Designing a helical minibinder against the CUB domain of mouse LRP12

The target is the CUB domain of low-density lipoprotein receptor-related protein 12 from mouse. The chosen site poses a mixed chemical problem. Greasy and aromatic side chains lie beside two positively charged arginines, and a nearby loop offers a histidine and exposed backbone groups. A binder has to cover the greasy parts while also answering the charge and the hydrogen-bonding groups.

Target sequence: CGQWLKYFYGTFNSPNYPDFYPPGSNCTWLIDTGDHRKVILRFTDFKLDGTGYGDYVKIYDGLEENPRKLLRVLTAFDSHAPLTVVSSSGQIRVHFCADKVNAARGFNATYQVD

The starting binder has 78 residues and touches the target mainly through two helices, here called helix 1 and helix 2.

Starting binder sequence: SMYALIREEDEITDRYTNVGRQKFLATEERDALRAAGADKKRAKELSRRIKILNKIIKRIEKELAAISKKVSKAIAAN

The two are predicted to dock like this:
Amino acid sequence: CGQWLKYFYGTFNSPNYPDFYPPGSNCTWLIDTGDHRKVILRFTDFKLDGTGYGDYVKIYDGLEENPRKLLRVLTAFDSHAPLTVVSSSGQIRVHFCADKVNAARGFNATYQVD
Amino acid sequence: SMYALIREEDEITDRYTNVGRQKFLATEERDALRAAGADKKRAKELSRRIKILNKIIKRIEKELAAISKKVSKAIAAN
Repeated sequence: CGQWLKYFYGTFNSPNYPDFYPPGSNCTWLIDTGDHRKVILRFTDFKLDGTGYGDYVKIYDGLEENPRKLLRVLTAFDSHAPLTVVSSSGQIRVHFCADKVNAARGFNATYQVD
Repeated sequence: SMYALIREEDEITDRYTNVGRQKFLATEERDALRAAGADKKRAKELSRRIKILNKIIKRIEKELAAISKKVSKAIAAN
């Protein structure tokens, strides 16, 4: 699951949102606006399951899964909204990984260029 | 500025996450002690700490609600 998002603004969500995301979900969203302006990414709802520590959302500055570009790691402890992440460019990578045990309603996210 | 408001929201969010983690750990230890029937003095101390952490969380939630409105307006005006 996941999506390649190329418009200057958009929305995306976890699978089944607002119902519970499937256990074992592994989704990637690539925001690539074709523009140099920063991307403002905002989670308007966020709830991950905390049982076993295997559910997370990782957000990277740019399209690569580069640890040096990691902007934020969100877990069940961040189960509140809103959450805002700002890139340095027109590109953001969002990776959602869920373990195979338990789930929650997940998240809804919007983005726009600055 | 919009970015100053976003920074303030992020700082409050970091506190919320940190306090939430502290509460989770205290709750896990307390529940384990109670299940084992052990160290009732420590379990009572943890219950007291959890009550304090809950009050801090409610205060932080109010701070988040206030800053979140400002950030949302700033983003919409941009």

On the target, Ile40, Thr84 and Val86 lie in strands, with Arg42 and Arg72 among them, while Tyr53, Phe77, Asp78, His80 and Pro82 sit in loops. In the starting model, the binder's Tyr3 and Ile6 cover Val86, its Glu9 pairs with Arg42, its Asp10 and Asp14 pair with Arg72, and its Phe24 meets Tyr53 and Phe77. All structures and binding outcomes described here are computed by a prediction model; none has been measured in a laboratory. Each round tests one or two mutations on the baseline, the best design so far.

Round 1 combines Phe24Tyr and Ile75Leu. Phe24, in helix 1, packs against the target's Tyr53 and Phe77. Ile75, in helix 2, packs against Arg42 and Gln112 and makes a backbone hydrogen bond to Gln112. Predicted affinity is higher, and both mutations enter the baseline. Leu75 now also reaches Ile40, while Tyr24 keeps Phe77 but loses Tyr53. The extra greasy contact at position 75 may help, though the pair was not separated.

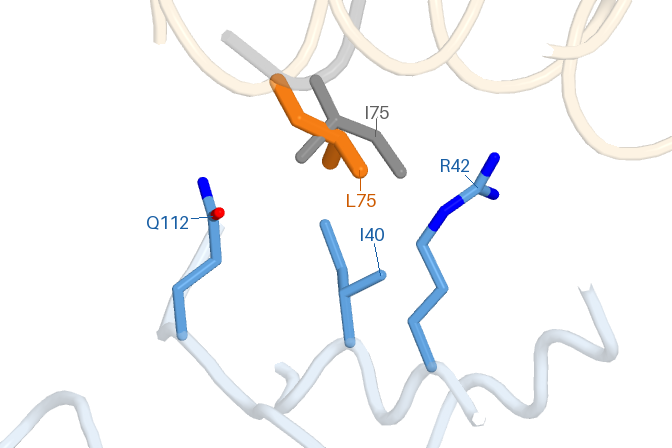
Ile75Leu in close-up, with the old side chain in gray, the new one in orange and the target's Ile40, Arg42 and Gln112 in blue. These views use one predicted model apiece and draw its polar contacts as dashes; the description keeps to bonds found in a majority of the models.

Round 2 makes a single mutation, Thr17Met. Thr17, in helix 1, packs against the target's Phe77 and hydrogen-bonds to Asp78 and His80. With Met17, predicted affinity is far lower, and the baseline stands. The model finds no reliable placement for the variant, so its contacts cannot be read. Methionine has no hydroxyl to replace those hydrogen bonds, which probably matters beside such polar neighbors.

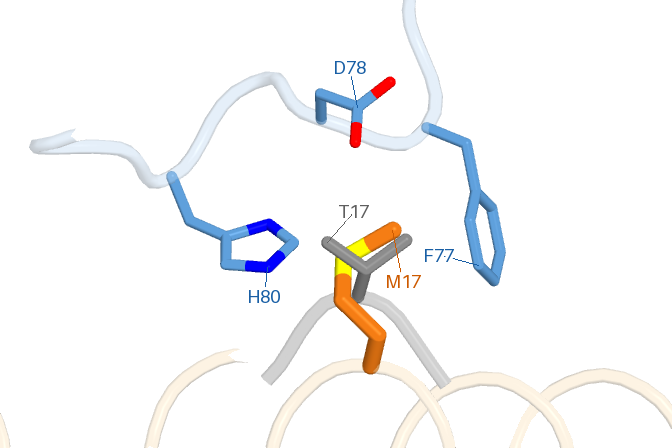
Thr17Met in close-up, with the target's Phe77, Asp78 and His80.

Round 3 pairs Glu9Leu with Ser68Pro. Glu9, in helix 1, forms a salt bridge with the target's Arg42 and a hydrogen bond to Thr84; Ser68, in helix 2, hydrogen-bonds to Arg42 and packs on Pro82. The result is lower predicted affinity, and neither mutation is kept. The binder settles in a different pose, where neither new residue holds a lasting contact with the target. Leucine cannot answer arginine's charge and proline fits poorly within a helix, so either change could be responsible.

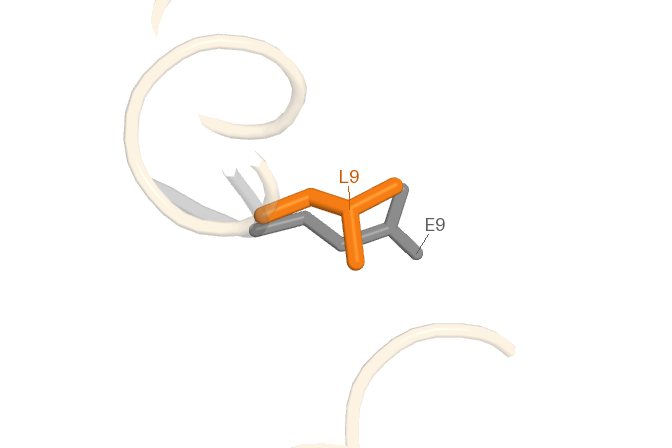
Glu9Leu in close-up, with the old binder laid onto the new pose and no target residue close enough to be drawn.

In round 4, Tyr3Gln is joined by Arg21Lys. Tyr3 packs on the target's Val86 and Asp114 and hydrogen-bonds to Asp114, while Arg21 lies against Phe77; both are in helix 1. Predicted affinity is far lower, so the baseline keeps Tyr3 and Arg21. The variant's pose is too uncertain to interpret. Glutamine lacks the aromatic ring that covers Val86, a plausible part of the loss, but the effect of Arg21Lys cannot be told apart from it.

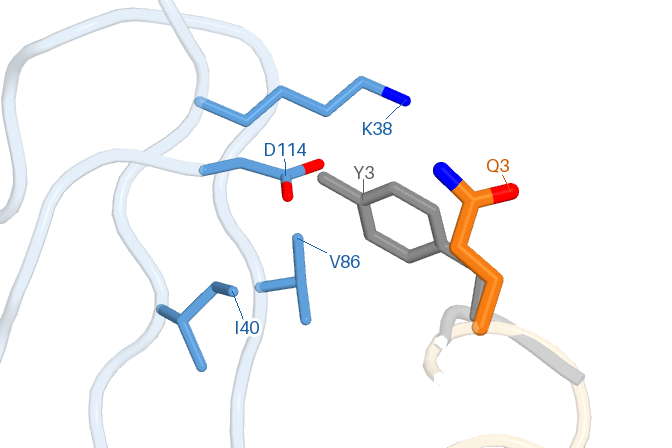
Tyr3Gln in close-up, with the target's Lys38, Ile40, Val86 and Asp114.

Round 5 tests Tyr16Arg + Asn78Gln. Tyr16, in helix 1, packs on the target's His80. Asn78, in the loop at the binder's end, hydrogen-bonds to the backbone of Val113 and packs on Asp114. This combination has far lower predicted affinity and is dropped. Again the model gives no dependable pose. Arginine swaps an aromatic ring for a charged chain next to the histidine, which may be unfavorable, but the share of each mutation is unknown.

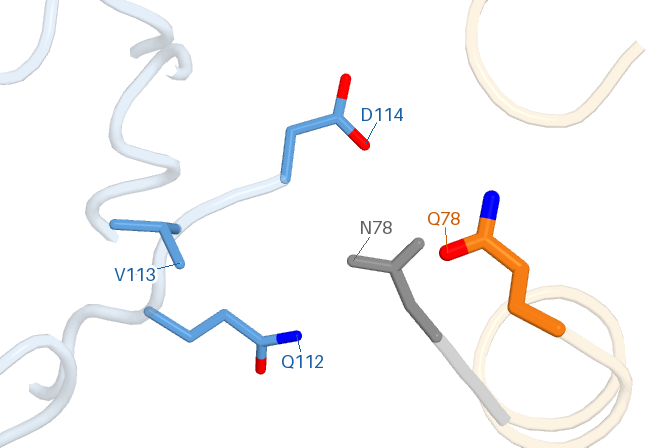
Asn78Gln in close-up, with the variant laid onto the earlier design's pose, near the target's Gln112, Val113 and Asp114.

Round 6 brings two phenylalanines, Ile6Phe and Leu75Phe. Ile6 packs between the target's Thr84 and Val86 from helix 1; Leu75 covers Ile40, Arg42 and Gln112 from helix 2. Predicted affinity drops a long way, and the baseline is unchanged. No trustworthy pose emerges. Phenylalanine is bulkier than either residue it replaces, so crowding is a reasonable guess, at one position or both.

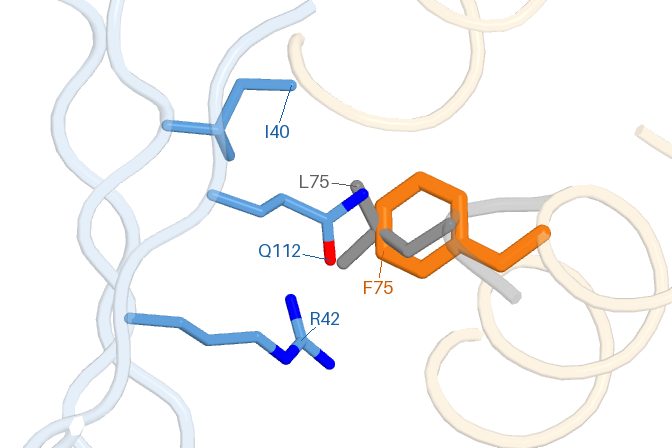
Leu75Phe in close-up, with the variant laid onto the earlier design's pose, near the target's Ile40, Arg42 and Gln112.

Round 7 couples Thr13Trp with Leu75Ile. Thr13, in helix 1, packs on the target's His80 and Leu83, and Leu75 has the contacts just described. Predicted affinity is lower, and the baseline stays. Yet Trp13 touches more than threonine did: Arg72, Asp78, His80 and Leu83, with a hydrogen bond to Asp78. Ile75 keeps Ile40 and Arg42 but loses Gln112. More contact does not bring stronger predicted binding here, and the contacts alone do not explain why.

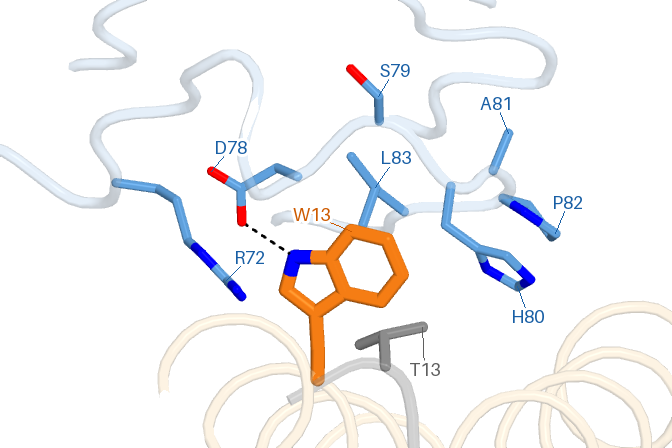
Thr13Trp in close-up, with the target's Arg72, Asp78, Ser79, His80, Ala81, Pro82 and Leu83.

Round 8 applies Ile6Met and Thr17Val, both in helix 1. Ile6 packs on the target's Thr84 and Val86; Thr17 packs on Phe77 and hydrogen-bonds to Asp78 and His80. The pair has far lower predicted affinity, so both original residues remain. The model cannot place this variant with confidence. Valine is close to threonine in size but has no hydroxyl, so lost hydrogen bonding is one likely cause; Ile6Met may contribute too.

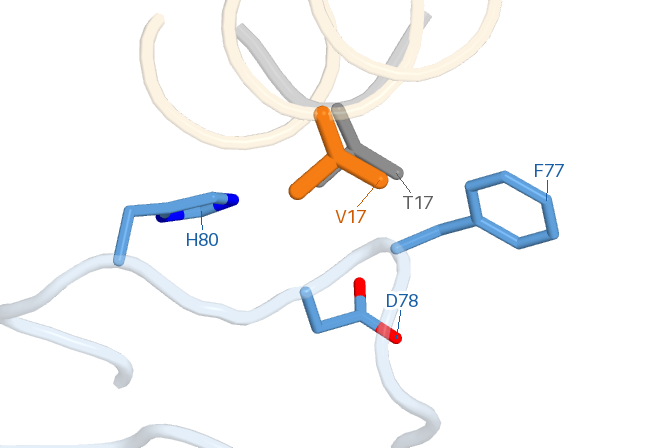
Thr17Val in close-up, with the variant laid onto the earlier design's pose, near the target's Phe77, Asp78 and His80.

Round 9 returns to position 13 with Thr13Asn alone. Thr13 offers only packing against the target's His80 and Leu83. Predicted affinity is higher, and Asn13 joins the baseline. Its side chain keeps that packing and adds hydrogen bonds to His80 and to the backbone of Pro82. A compact polar group seems to suit this loop, where hydrogen-bonding partners are within reach.

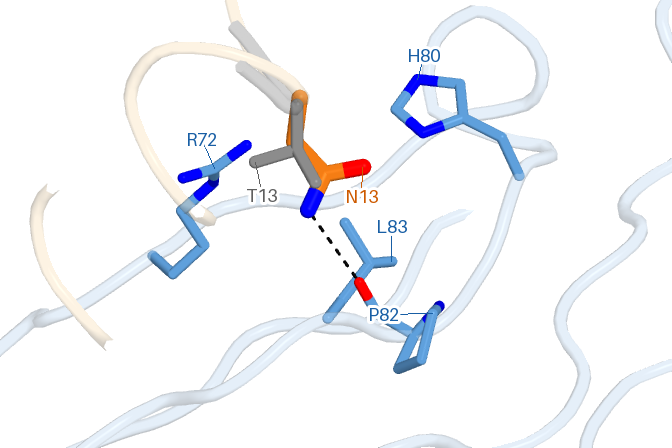
Thr13Asn in close-up, with the target's Arg72, His80, Pro82 and Leu83.

Round 10 sets Asp14Glu beside Leu75Phe. Asp14, in helix 1, forms a salt bridge with the target's Arg72, and Leu75 packs on Ile40, Arg42 and Gln112. Predicted affinity is far lower, and neither mutation is kept. Phe75 retains all of leucine's contacts, whereas Glu14 has no steady one. The charge is the same but the side chain is longer, so the lost salt bridge is the likelier problem, although Phe75 is not cleared.

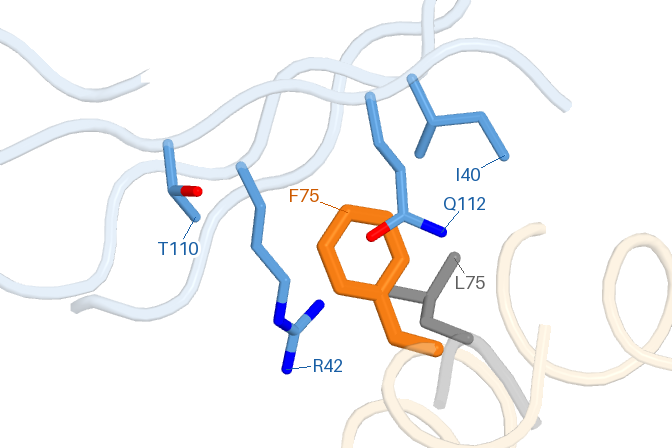
Leu75Phe in close-up, with the target's Ile40, Arg42, Thr110 and Gln112.

Round 11 changes two more helix 1 residues, Met2Arg + Tyr16Asn. Met2 packs on the target's Ile40, and Tyr16 packs on His80. The outcome is far lower predicted affinity, leaving the baseline as it was. The binder shifts to another pose, and neither new side chain keeps hold of the target. Both mutations replace a largely greasy surface with a more polar one, which may weaken the packing, but their effects are not separated.

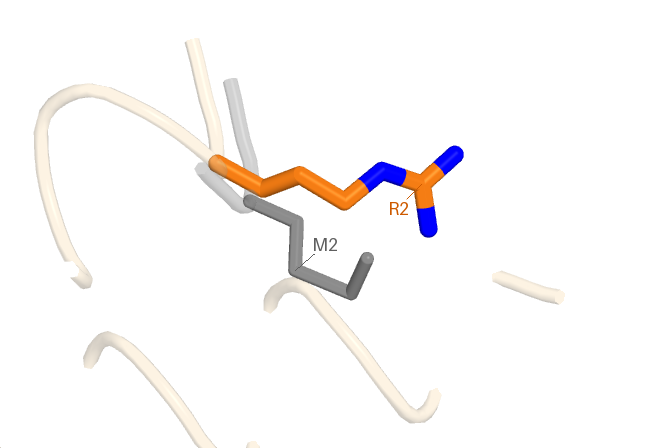
Met2Arg in close-up, with the old binder laid onto the new pose and no target residue close enough to be drawn.

Round 12 makes Glu9Met on its own. Glu9 bridges to the target's Arg42 and hydrogen-bonds to Thr84. Predicted affinity is far lower, and Glu9 stays. No confident arrangement comes out of the model. Because this mutation stands alone, the loss can be tied to position 9: methionine has no negative charge to offer Arg42.

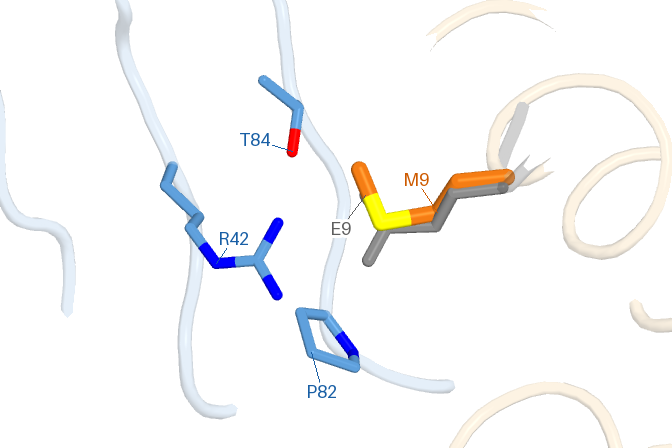
Glu9Met in close-up, with the variant laid onto the earlier design's pose, near the target's Arg42, Pro82 and Thr84.

In round 13 the mutations are Tyr24Phe and Leu75Lys. Tyr24 packs on the target's Tyr53 and Phe77; Leu75 packs on Ile40, Arg42 and Gln112. Predicted affinity is far lower, so the baseline does not move. The pose changes, and both new residues lose the target. Lysine would bring a positive charge close to Arg42, a likely source of repulsion, though the pairing leaves some doubt.

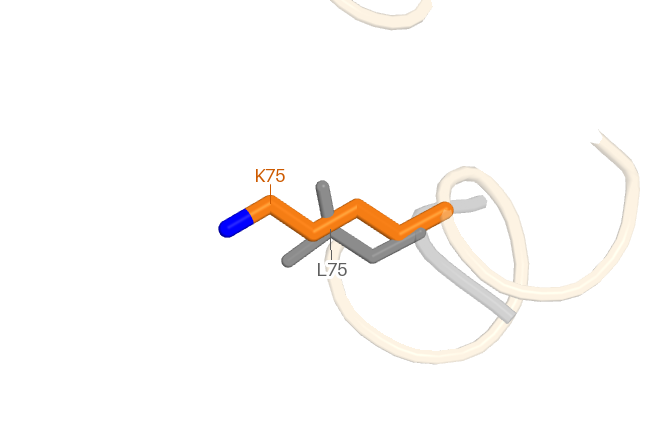
Leu75Lys in close-up, with the old binder laid onto the new pose and no target residue close enough to be drawn.

Round 14 isolates Leu75Ile. Leu75 has the same three packing partners on the target, plus its backbone hydrogen bond to Gln112. Predicted affinity is about the same, and the baseline keeps leucine. Ile75 packs only on Gln112 in this model, so the contact list alone would suggest a loss that the prediction does not show. The two side chains are equally greasy and similar in size, which may be why they are interchangeable.

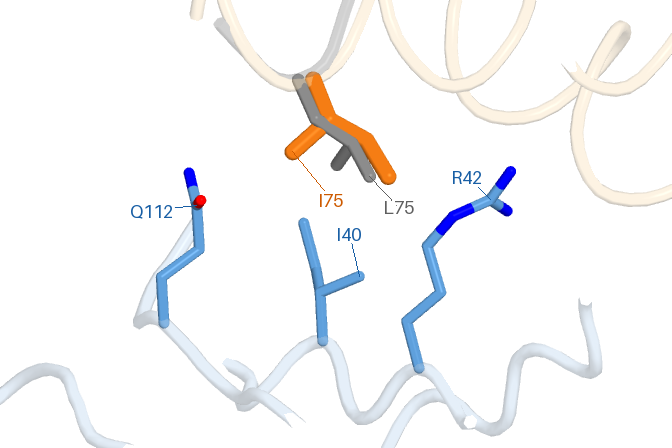
Leu75Ile in close-up, with the target's Ile40, Arg42 and Gln112.

Round 15 joins Asp10Gln to Tyr24Phe. Asp10, in helix 1, forms a salt bridge with the target's Arg72, and Tyr24 packs on Tyr53 and Phe77. Predicted affinity is higher, and both mutations are carried forward. Gln10 hydrogen-bonds through its side chain to the backbone of Thr84, while Phe24 keeps both aromatic partners. Asp14 still pairs with Arg72, so the charge there is not left unanswered. Which mutation brings the gain is not known.

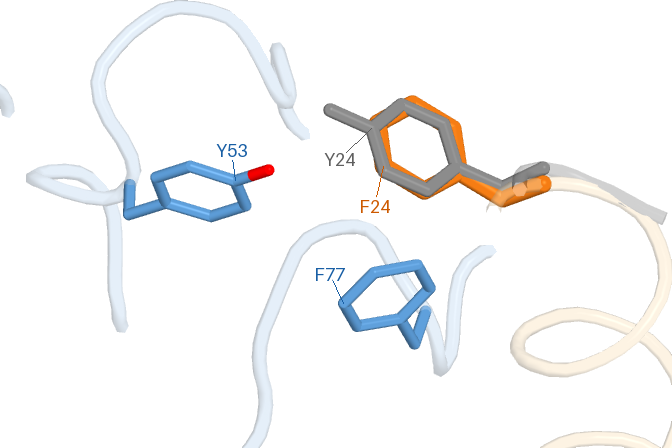
Tyr24Phe in close-up, with the target's Tyr53 and Phe77.

Round 16 tries Asn13Gln alone. Asn13 packs on the target's His80 and Leu83 and hydrogen-bonds to His80 and the backbone of Pro82. Predicted affinity is lower, and Asn13 remains. Gln13 keeps only the packing on Leu83. It carries the same amide group on a longer chain, so length appears to matter at this position.

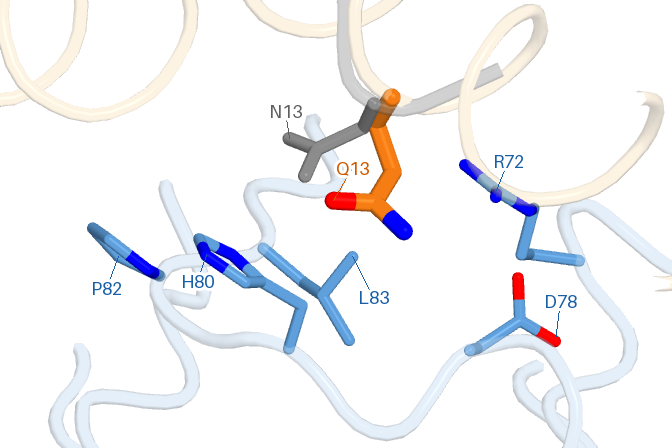
Asn13Gln in close-up, with the target's Arg72, Asp78, His80, Pro82 and Leu83.

Round 17 combines Glu9Asn and Arg21Leu in helix 1. Glu9 holds the target's Arg42 and Thr84, and Arg21 packs on Phe77. Predicted affinity is far lower, and the baseline is kept. The model offers no pose worth reading. Asparagine is polar but uncharged, so losing the salt bridge is a fair suspicion; the part played by Arg21Leu stays open.

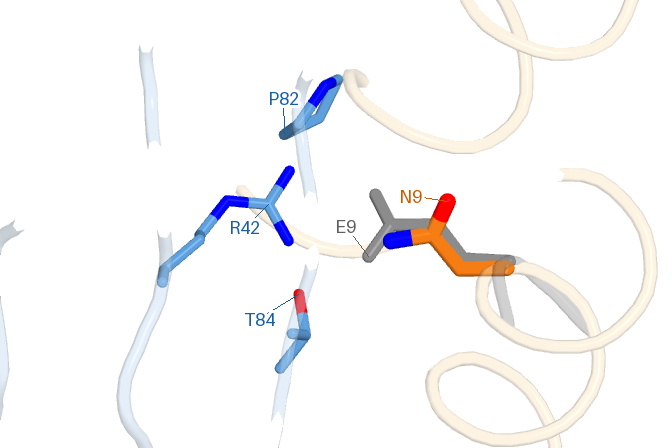
Glu9Asn in close-up, with the variant laid onto the earlier design's pose, near the target's Arg42, Pro82 and Thr84.

The best design overall is the one from round 15. It differs from the start by Asp10Gln, Thr13Asn and Ile75Leu, with position 24 back to phenylalanine. Its predicted affinity is far higher than the starting design's, and its interface is modelled with confidence.

Final binder sequence: SMYALIREEQEINDRYTNVGRQKFLATEERDALRAAGADKKRAKELSRRIKILNKIIKRIEKELAAISKKVSKALAAN

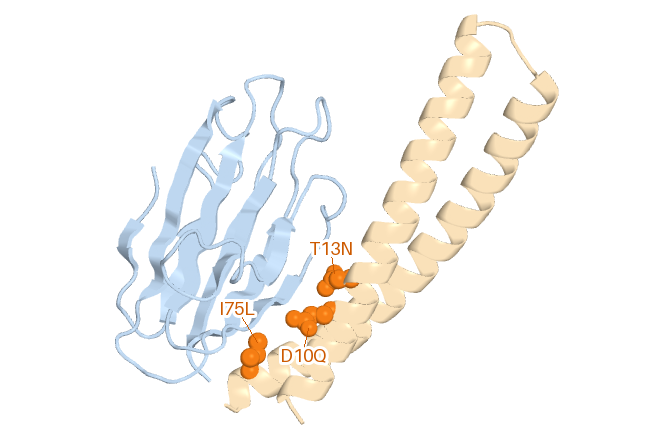
The whole final complex, with the target in pale blue, the binder in pale orange and the side chains that differ from the start as orange spheres.

What this target wants, according to the predictions, is a helix 1 that alternates between greasy cover and well-placed polar groups. The clearest demand is a negative charge at position 9 for the target's Arg42: methionine fails there alone, and leucine and asparagine fail in pairs. Position 14 favors aspartate for Arg72, with glutamate doing poorly in its one, paired test. Position 10 accepts glutamine, at least alongside Phe24.

Near the His80 loop, size and polarity both count. Position 13 favors asparagine over threonine and glutamine, and tryptophan gains contacts without a predicted benefit. Position 17 favors threonine, which combines a small side chain with a hydroxyl; methionine alone is much worse, and valine does badly in a pair.

The greasy cover comes from Met2, Tyr3, Ile6, Tyr16 and Phe24. Every replacement tried at the first four sits in a losing pair, so keeping them is the cautious choice rather than a proven need. Position 24 takes phenylalanine or tyrosine. In helix 2, position 75 favors leucine or isoleucine, while lysine and phenylalanine appear only in pairs that lose badly. The predictions also advise against removing the charge at position 9, adding bulk simply to gain contacts, and placing positive charge near the target's arginines.